Point mutations in a minibinder against a PemK/MazF family toxin

The surface covered by the binder spanned helices, strands and loops of a type II toxin-antitoxin system PemK/MazF family toxin from Pediococcus ethanolidurans, and it mixed nonpolar side chains with polar and charged ones. The binder was a 74-residue minibinder with two helices. Nothing here was measured, and every structure and outcome is a computed prediction.

Target sequence: MFETYERGDIVWMNFNPSIGHEQPGKRPVLVWTNKESQMVSGFATVITITSHDKNYPLHVKLADLVPEVHGVIMTEQLISVDLQERKMKKITNCGPKILSKVDEIIADMIV

Starting binder sequence: QSREITEEDYRELDRKSRRFRRAYERLEAAGDSGDREAAGEEVGRTLEEFREALRSFLANLAEVVRRWRRRQAQ

Predicted structure:
Amino acid sequence: MFETYERGDIVWMNFNPSIGHEQPGKRPVLVWTNKESQMVSGFATVITITSHDKNYPLHVKLADLVPEVHGVIMTEQLISVDLQERKMKKITNCGPKILSKVDEIIADMIV
Amino acid sequence: QSREITEEDYRELDRKSRRFRRAYERLEAAGDSGDREAAGEEVGRTLEEFREALRSFLANLAEVVRRWRRRQAQ
């Protein structure tokens, strides 16, 4: 059994060099896929958050809506996480406005 | 029937996402240099590959979840 997360949860996730081409360190990520998909697959799709805001069109600003976390969601950086292998710790939830914006960007990419 | 989602499906999506991100970064780094046109072409190609992979991945995942929901209702 593995822990599951809600859509829009922002969690700490450890990145290290032994897992693909990841830069090492503890970083916030946005949980994008829902609990049902996590239960079925054992994986979550998460989206990386960075403090380096460069006003890129695919980035969504957290701004004042998520005071616990500074930066932007980099919607082009989807990462698959094995929920049995990675430890994640919930920080907060980004709320429906930010989550909806992320969903709109992804939908625009696939339609 | 849709096939099960596998670890390889997730890793393939990750690879396509990374290729697109790297191509975009190279375009930004090229600025107005002579490399800009080639970098732009690479962004277009990798974006197209990422879109195809993402669309296929999401369609498959939705079907797997729908099948799982039906089993739970029984």

Each design carried one binder mutation and was compared with the baseline, meaning the best design up to that point. The starting sequence could not be placed reliably on the target, so its contacts were unknown.

E28S shortened a helix 1 glutamate, with no assignable target partner, to serine. In the prediction, the mutant looked like a wash. Its placement remained uncertain, giving no sign that removing this charge mattered.

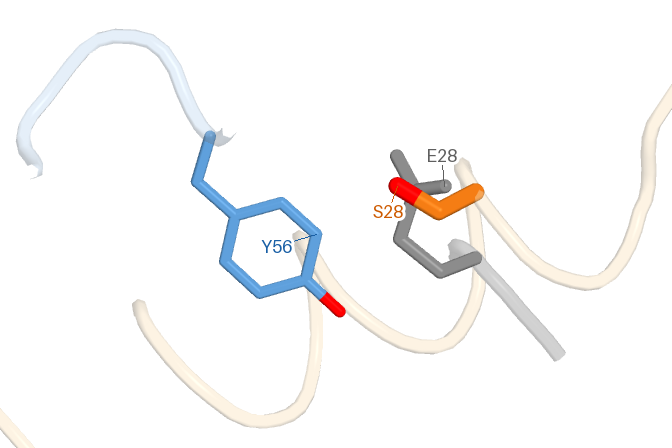
Close-up of E28S with target Y56, showing the old side chain in gray, the new one in orange and the target residue in blue. In every panel, a dashed line is a polar contact in that particular model; the text goes by what most predictions agree on, which may be fewer bonds.

D14Q replaced a helix 1 aspartate, whose contacts were likewise unknown, with a longer, neutral amide. Once it was introduced, the binder was predicted to be neither tighter nor weaker. No dependable binding geometry emerged, and D14 was retained.

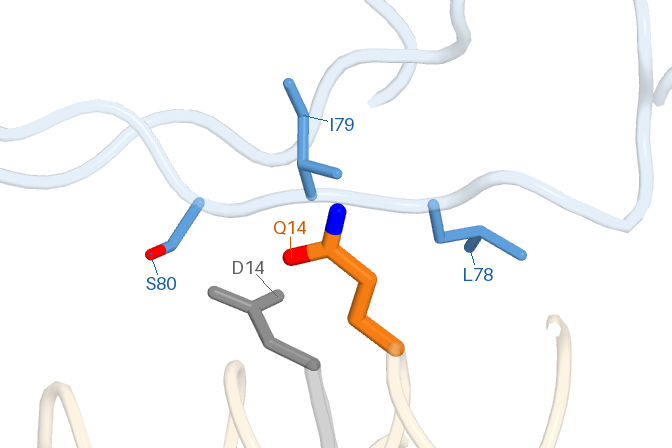
D14Q is shown with target L78, I79 and S80.

F50L exchanged an aromatic ring on helix 2, again without known partners, for a smaller aliphatic group. The computed binding verdict was neutral. Both residues are hydrophobic, but the complex was too uncertain to show whether one stood in for the other.

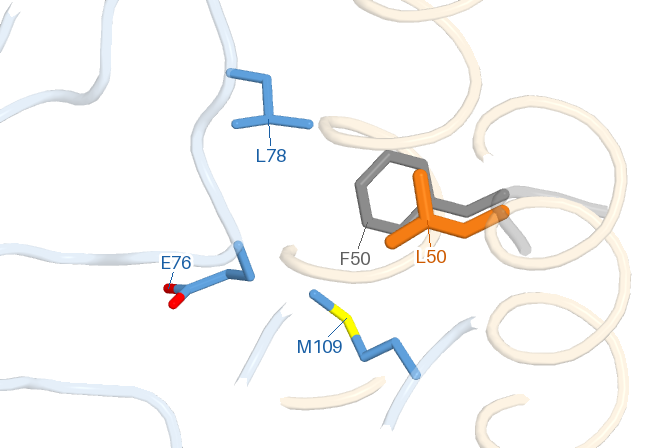
F50L is shown with target E76, L78 and M109.

V64R put a long, positively charged side chain in place of a helix 2 valine with undefined contacts. The modelled mutant looked about the same as the baseline. It still had no settled orientation on the target and was set aside.

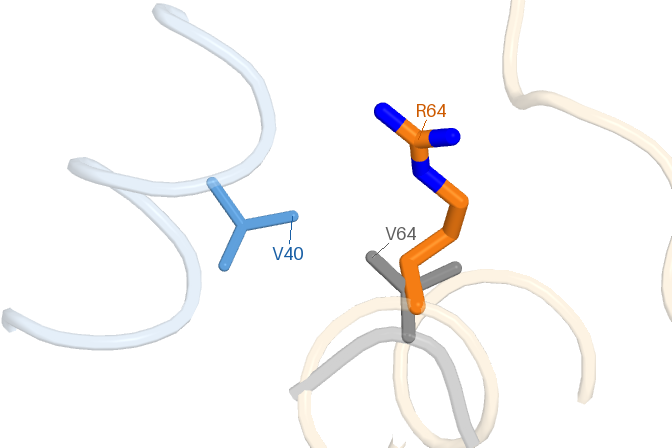
V64R is shown with target V40.

L61K converted a helix 2 leucine, whose target neighbors were unresolved, to lysine. With this mutation, predicted binding became weaker, and L61 was kept. There were no reliable contacts to explain the loss, although a charge would be costly if this position needs to be buried.

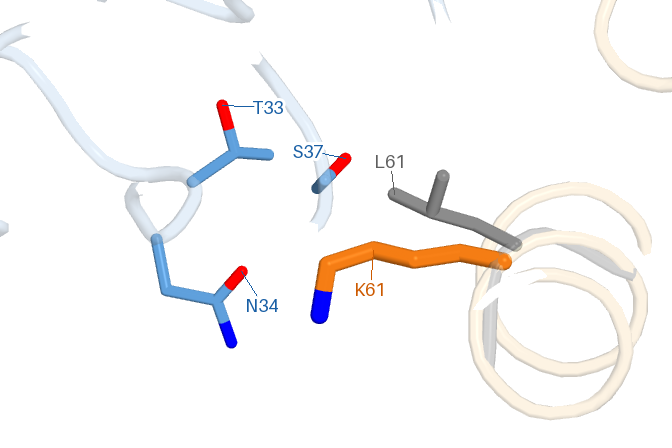
L61K is shown with target T33, N34 and S37.

R18Y traded a helix 1 arginine with no established partner for a neutral aromatic residue. The predicted verdict on binding was neutral. The added ring did not settle the binder onto the target, and the baseline stayed as it was.

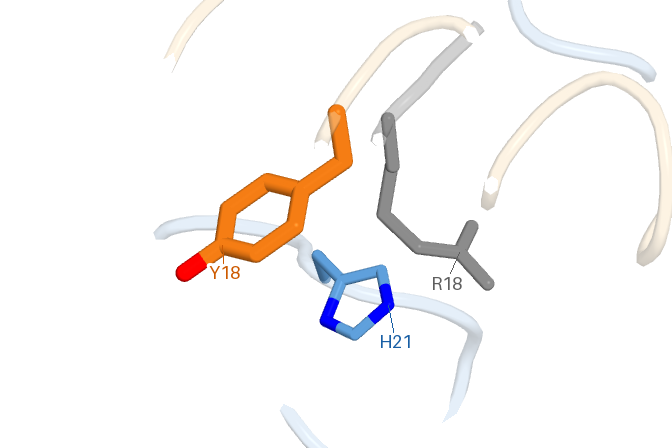
R18Y is shown with target H21.

V64I enlarged the helix 2 valine, its contacts still undefined, by one carbon. The mutant looked like a wash in the computed comparison. The complex remained unresolved, so extra nonpolar bulk offered no evident benefit in this background.

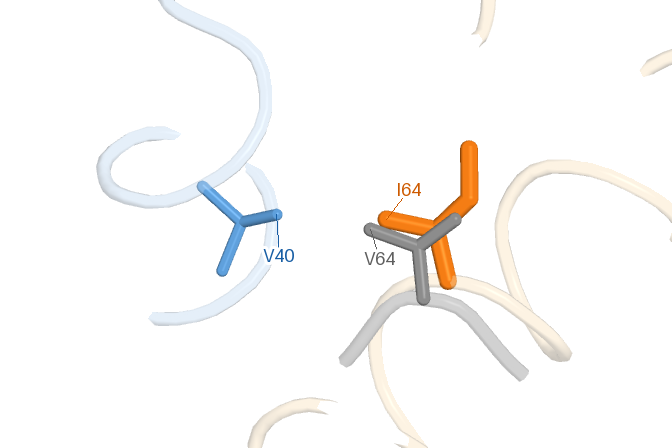
V64I is shown with target V40.

Y10F removed the hydroxyl from a helix 1 tyrosine whose contacts could not be assigned. Once it was introduced, the design became a tighter predicted binder and was adopted as the baseline. The binder now had a well-defined position, with F10 resting against target S41, F43 and S80 and making a backbone hydrogen bond with target S80. This site probably suits a plain aromatic ring, whereas the tyrosine hydroxyl may have been crowded or buried without a partner.

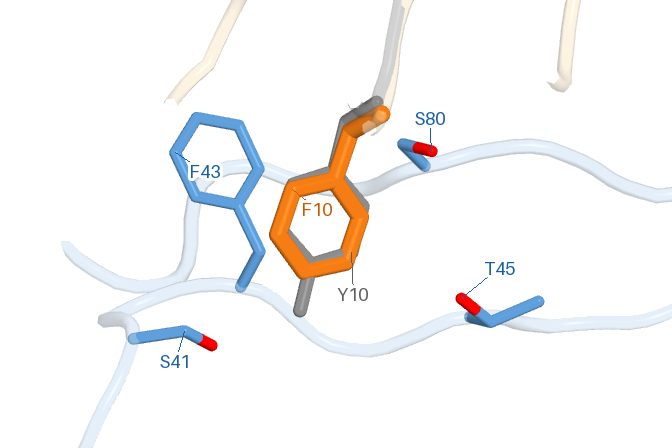
Y10F is shown with target S41, F43, T45 and S80.

V65S, made in the Y10F baseline, changed a helix 2 valine that lay against target E36 and S37. The computed verdict was strongly unfavorable, and the binder could no longer be placed with confidence. Serine offers less nonpolar surface than valine, so the mutation plausibly removed packing that held this end of helix 2 against the target helix.

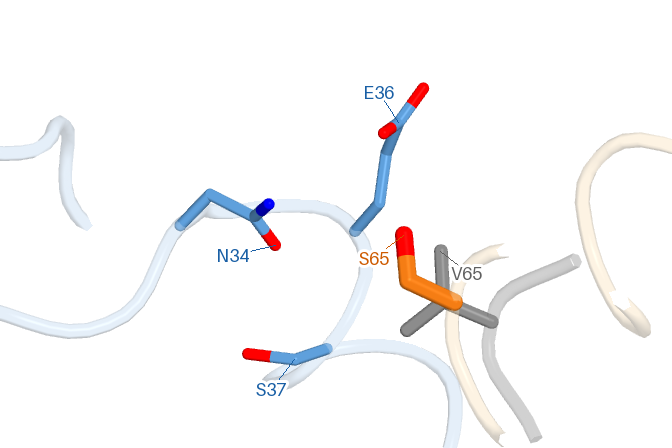
V65S is shown with target N34, E36 and S37.

E7V replaced a helix 1 glutamate that leaned on target F43. In the prediction, the mutant looked like a large step backward, and the defined binding geometry was lost. Valine is short, branches close to the backbone and is a poorer helix former, so it may have failed to reach target F43 or disturbed the start of the helix.

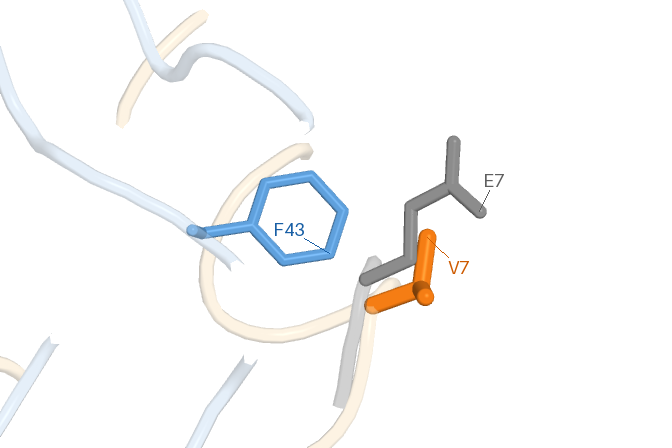
E7V is shown with target F43.

I5F placed an aromatic ring in the binder's N-terminal loop, where isoleucine had only grazed target S41. With this change, the modelled binder became weaker. F5 made no persistent target contact, and binder L13 lost its packing against target L78. The larger residue may have shifted the way helix 1 sat on the target.

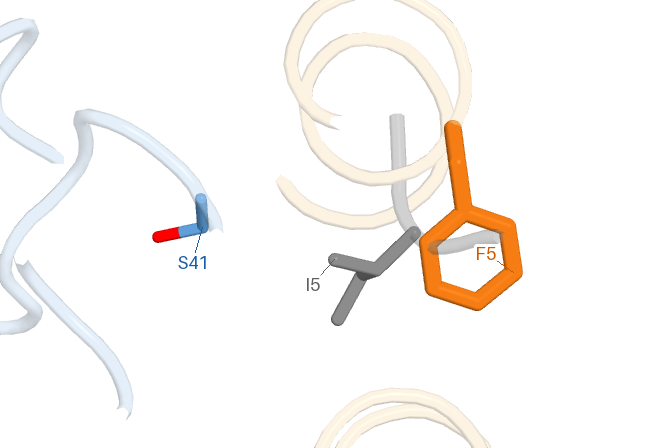
I5F is shown with target S41.

E4L substituted leucine for a glutamate in the same loop that had no lasting contact with the target. The predicted binding verdict was unfavorable. Leucine did not engage the target either, so the contacts did not explain the result.

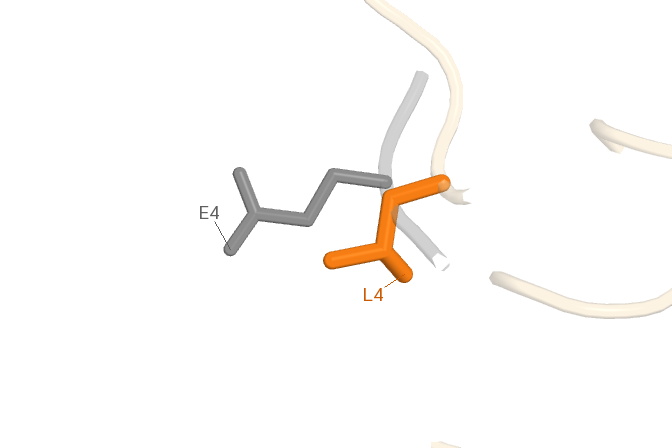
E4L is shown with no target residue close enough to be drawn.

V64T swapped a methyl group for a hydroxyl on the helix 2 valine, which in this baseline touched target V40. The mutant looked like an improvement in predicted binding and was carried forward with Y10F. T64 still touched target V40, while binder R55 lost its packing against target I110, so the contacts did not account for the gain. One possibility is that threonine kept the compact shape of valine while better suiting a partly exposed site. Arginine and isoleucine had been tried here before Y10F and were not directly comparable.

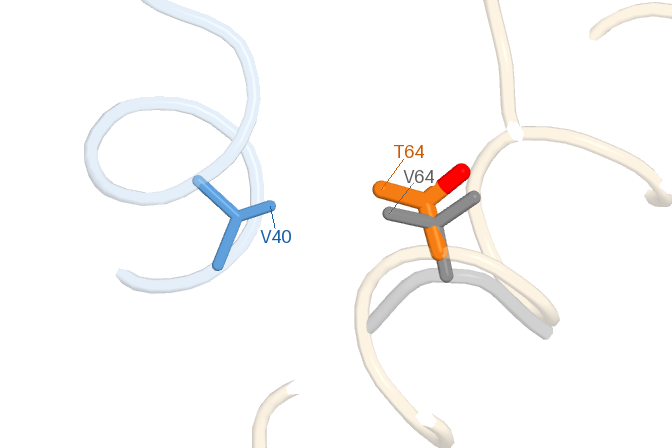
V64T is shown with target V40.

R21A cut a helix 1 arginine that rested on target Q77 back to a methyl group. Once it was introduced, the binder was predicted to be far tighter, and R21A joined Y10F and V64T in the baseline. A21 sat against both E76 and Q77 of the target. Farther along the helix, binder Y24 gained packing against target L58 and a hydrogen bond to its backbone, and binder E25 formed a salt bridge with target K54. The bulky arginine had probably held this part of the helix away from the target loops, and alanine let it approach.

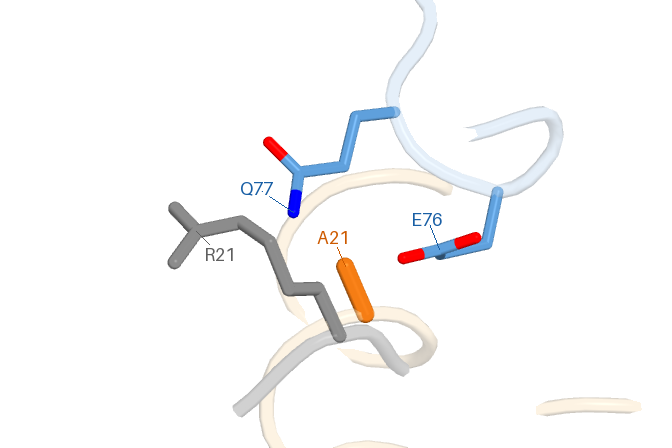
R21A is shown with target E76 and Q77.

F10Q put a polar amide in place of the ring that contacted target S41, F43 and S80. The computed verdict was strongly unfavorable. Q10 still met target F43 and S80 and hydrogen bonded to S80, but the contact with target S41 disappeared, and binder E7 came near the similarly charged target D82. Poorer nonpolar packing and this repulsion may both have contributed. Together with the tyrosine result, this suggested a preference for a wholly nonpolar ring at position 10.

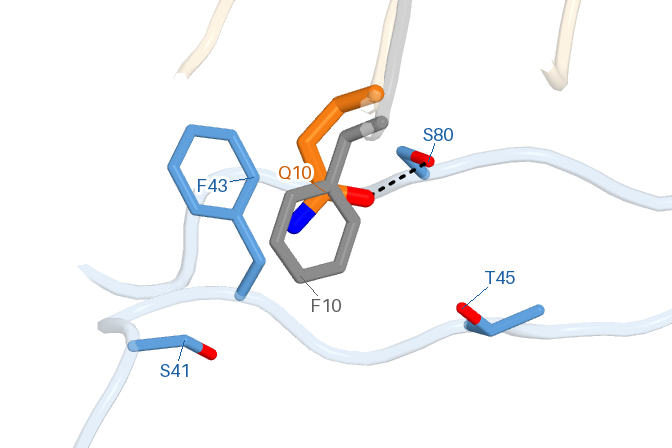
F10Q is shown with target S41, F43, T45 and S80.

E7F introduced an aromatic ring at the helix 1 glutamate that contacted target F43. The mutant looked like a wash in the prediction, and E7 was retained. F7 lay against target F43 as glutamate had. The negative charge therefore appeared dispensable, and the earlier loss with valine more likely reflected its short, branched shape.

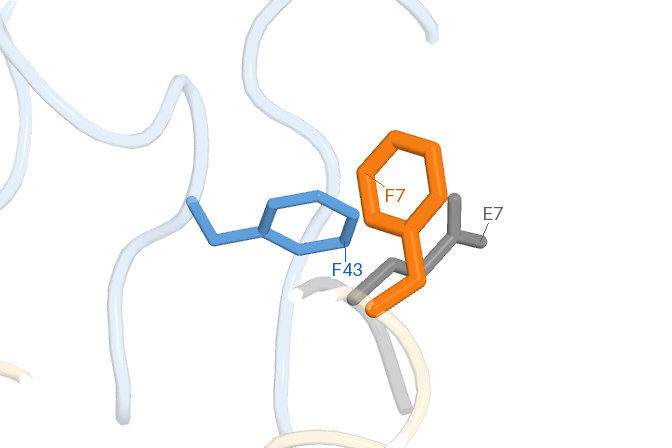
E7F is shown with target F43.

The best design overall combined Y10F, R21A and V64T. It ranked far above the starting sequence in predicted binding and had a confidently modelled interface.

Final binder sequence: QSREITEEDFRELDRKSRRFARAYERLEAAGDSGDREAAGEEVGRTLEEFREALRSFLANLAETVRRWRRRQAQ

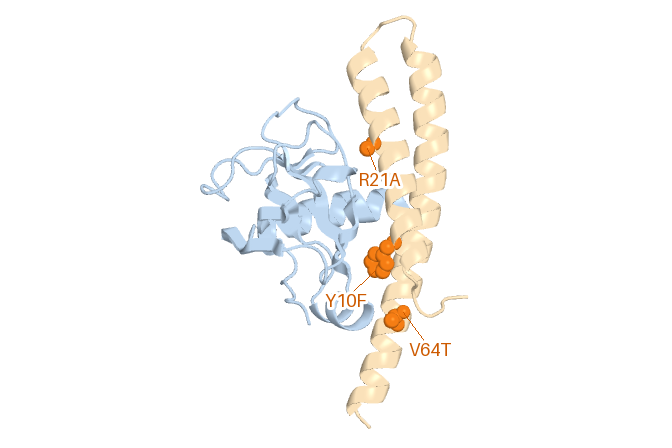
The whole final complex is shown with the target in pale blue, the binder in pale orange and the side chains changed by Y10F, R21A and V64T as orange spheres.

On helix 1, the predictions most clearly favored a nonpolar aromatic ring at binder position 10, against target S41, F43 and S80, and a small residue at position 21, against target E76 and Q77. Alanine there apparently let binder Y24 and E25 engage the target loop bearing K54, Y56 and L58. Position 7 accepted glutamate or phenylalanine, both long enough to reach target F43. On helix 2, the predictions favored leucine over lysine at 61, beside target S37, threonine over valine at 64, beside target V40, and valine over serine at 65, beside target E36 and S37.

Other preferences rested on the final model alone. Hydrophobic binder residues L13, F20, F50, L54 and L58 together covered target W32, L58, L78, M109 and I110, and binder W68 lay against target E36, M39 and V40. Short polar side chains suited the exposed target backbone, with binder D14 hydrogen bonding at target S80 and binder S17 at target E76 and L78. Binder R51 and R55 bonded to the backbone of target M109 and I110, respectively, and binder R69 formed a salt bridge with target E36.

The predictions argued against polar groups at binder position 10, a long charged residue at 21 or 61, serine at 65, a short branched residue at 7, and the hydrophobic replacements E4L and I5F in the N-terminal loop. Overall, they favored a binder with nonpolar anchors on both helices and little bulk where helix 1 passes closely over target E76 and Q77.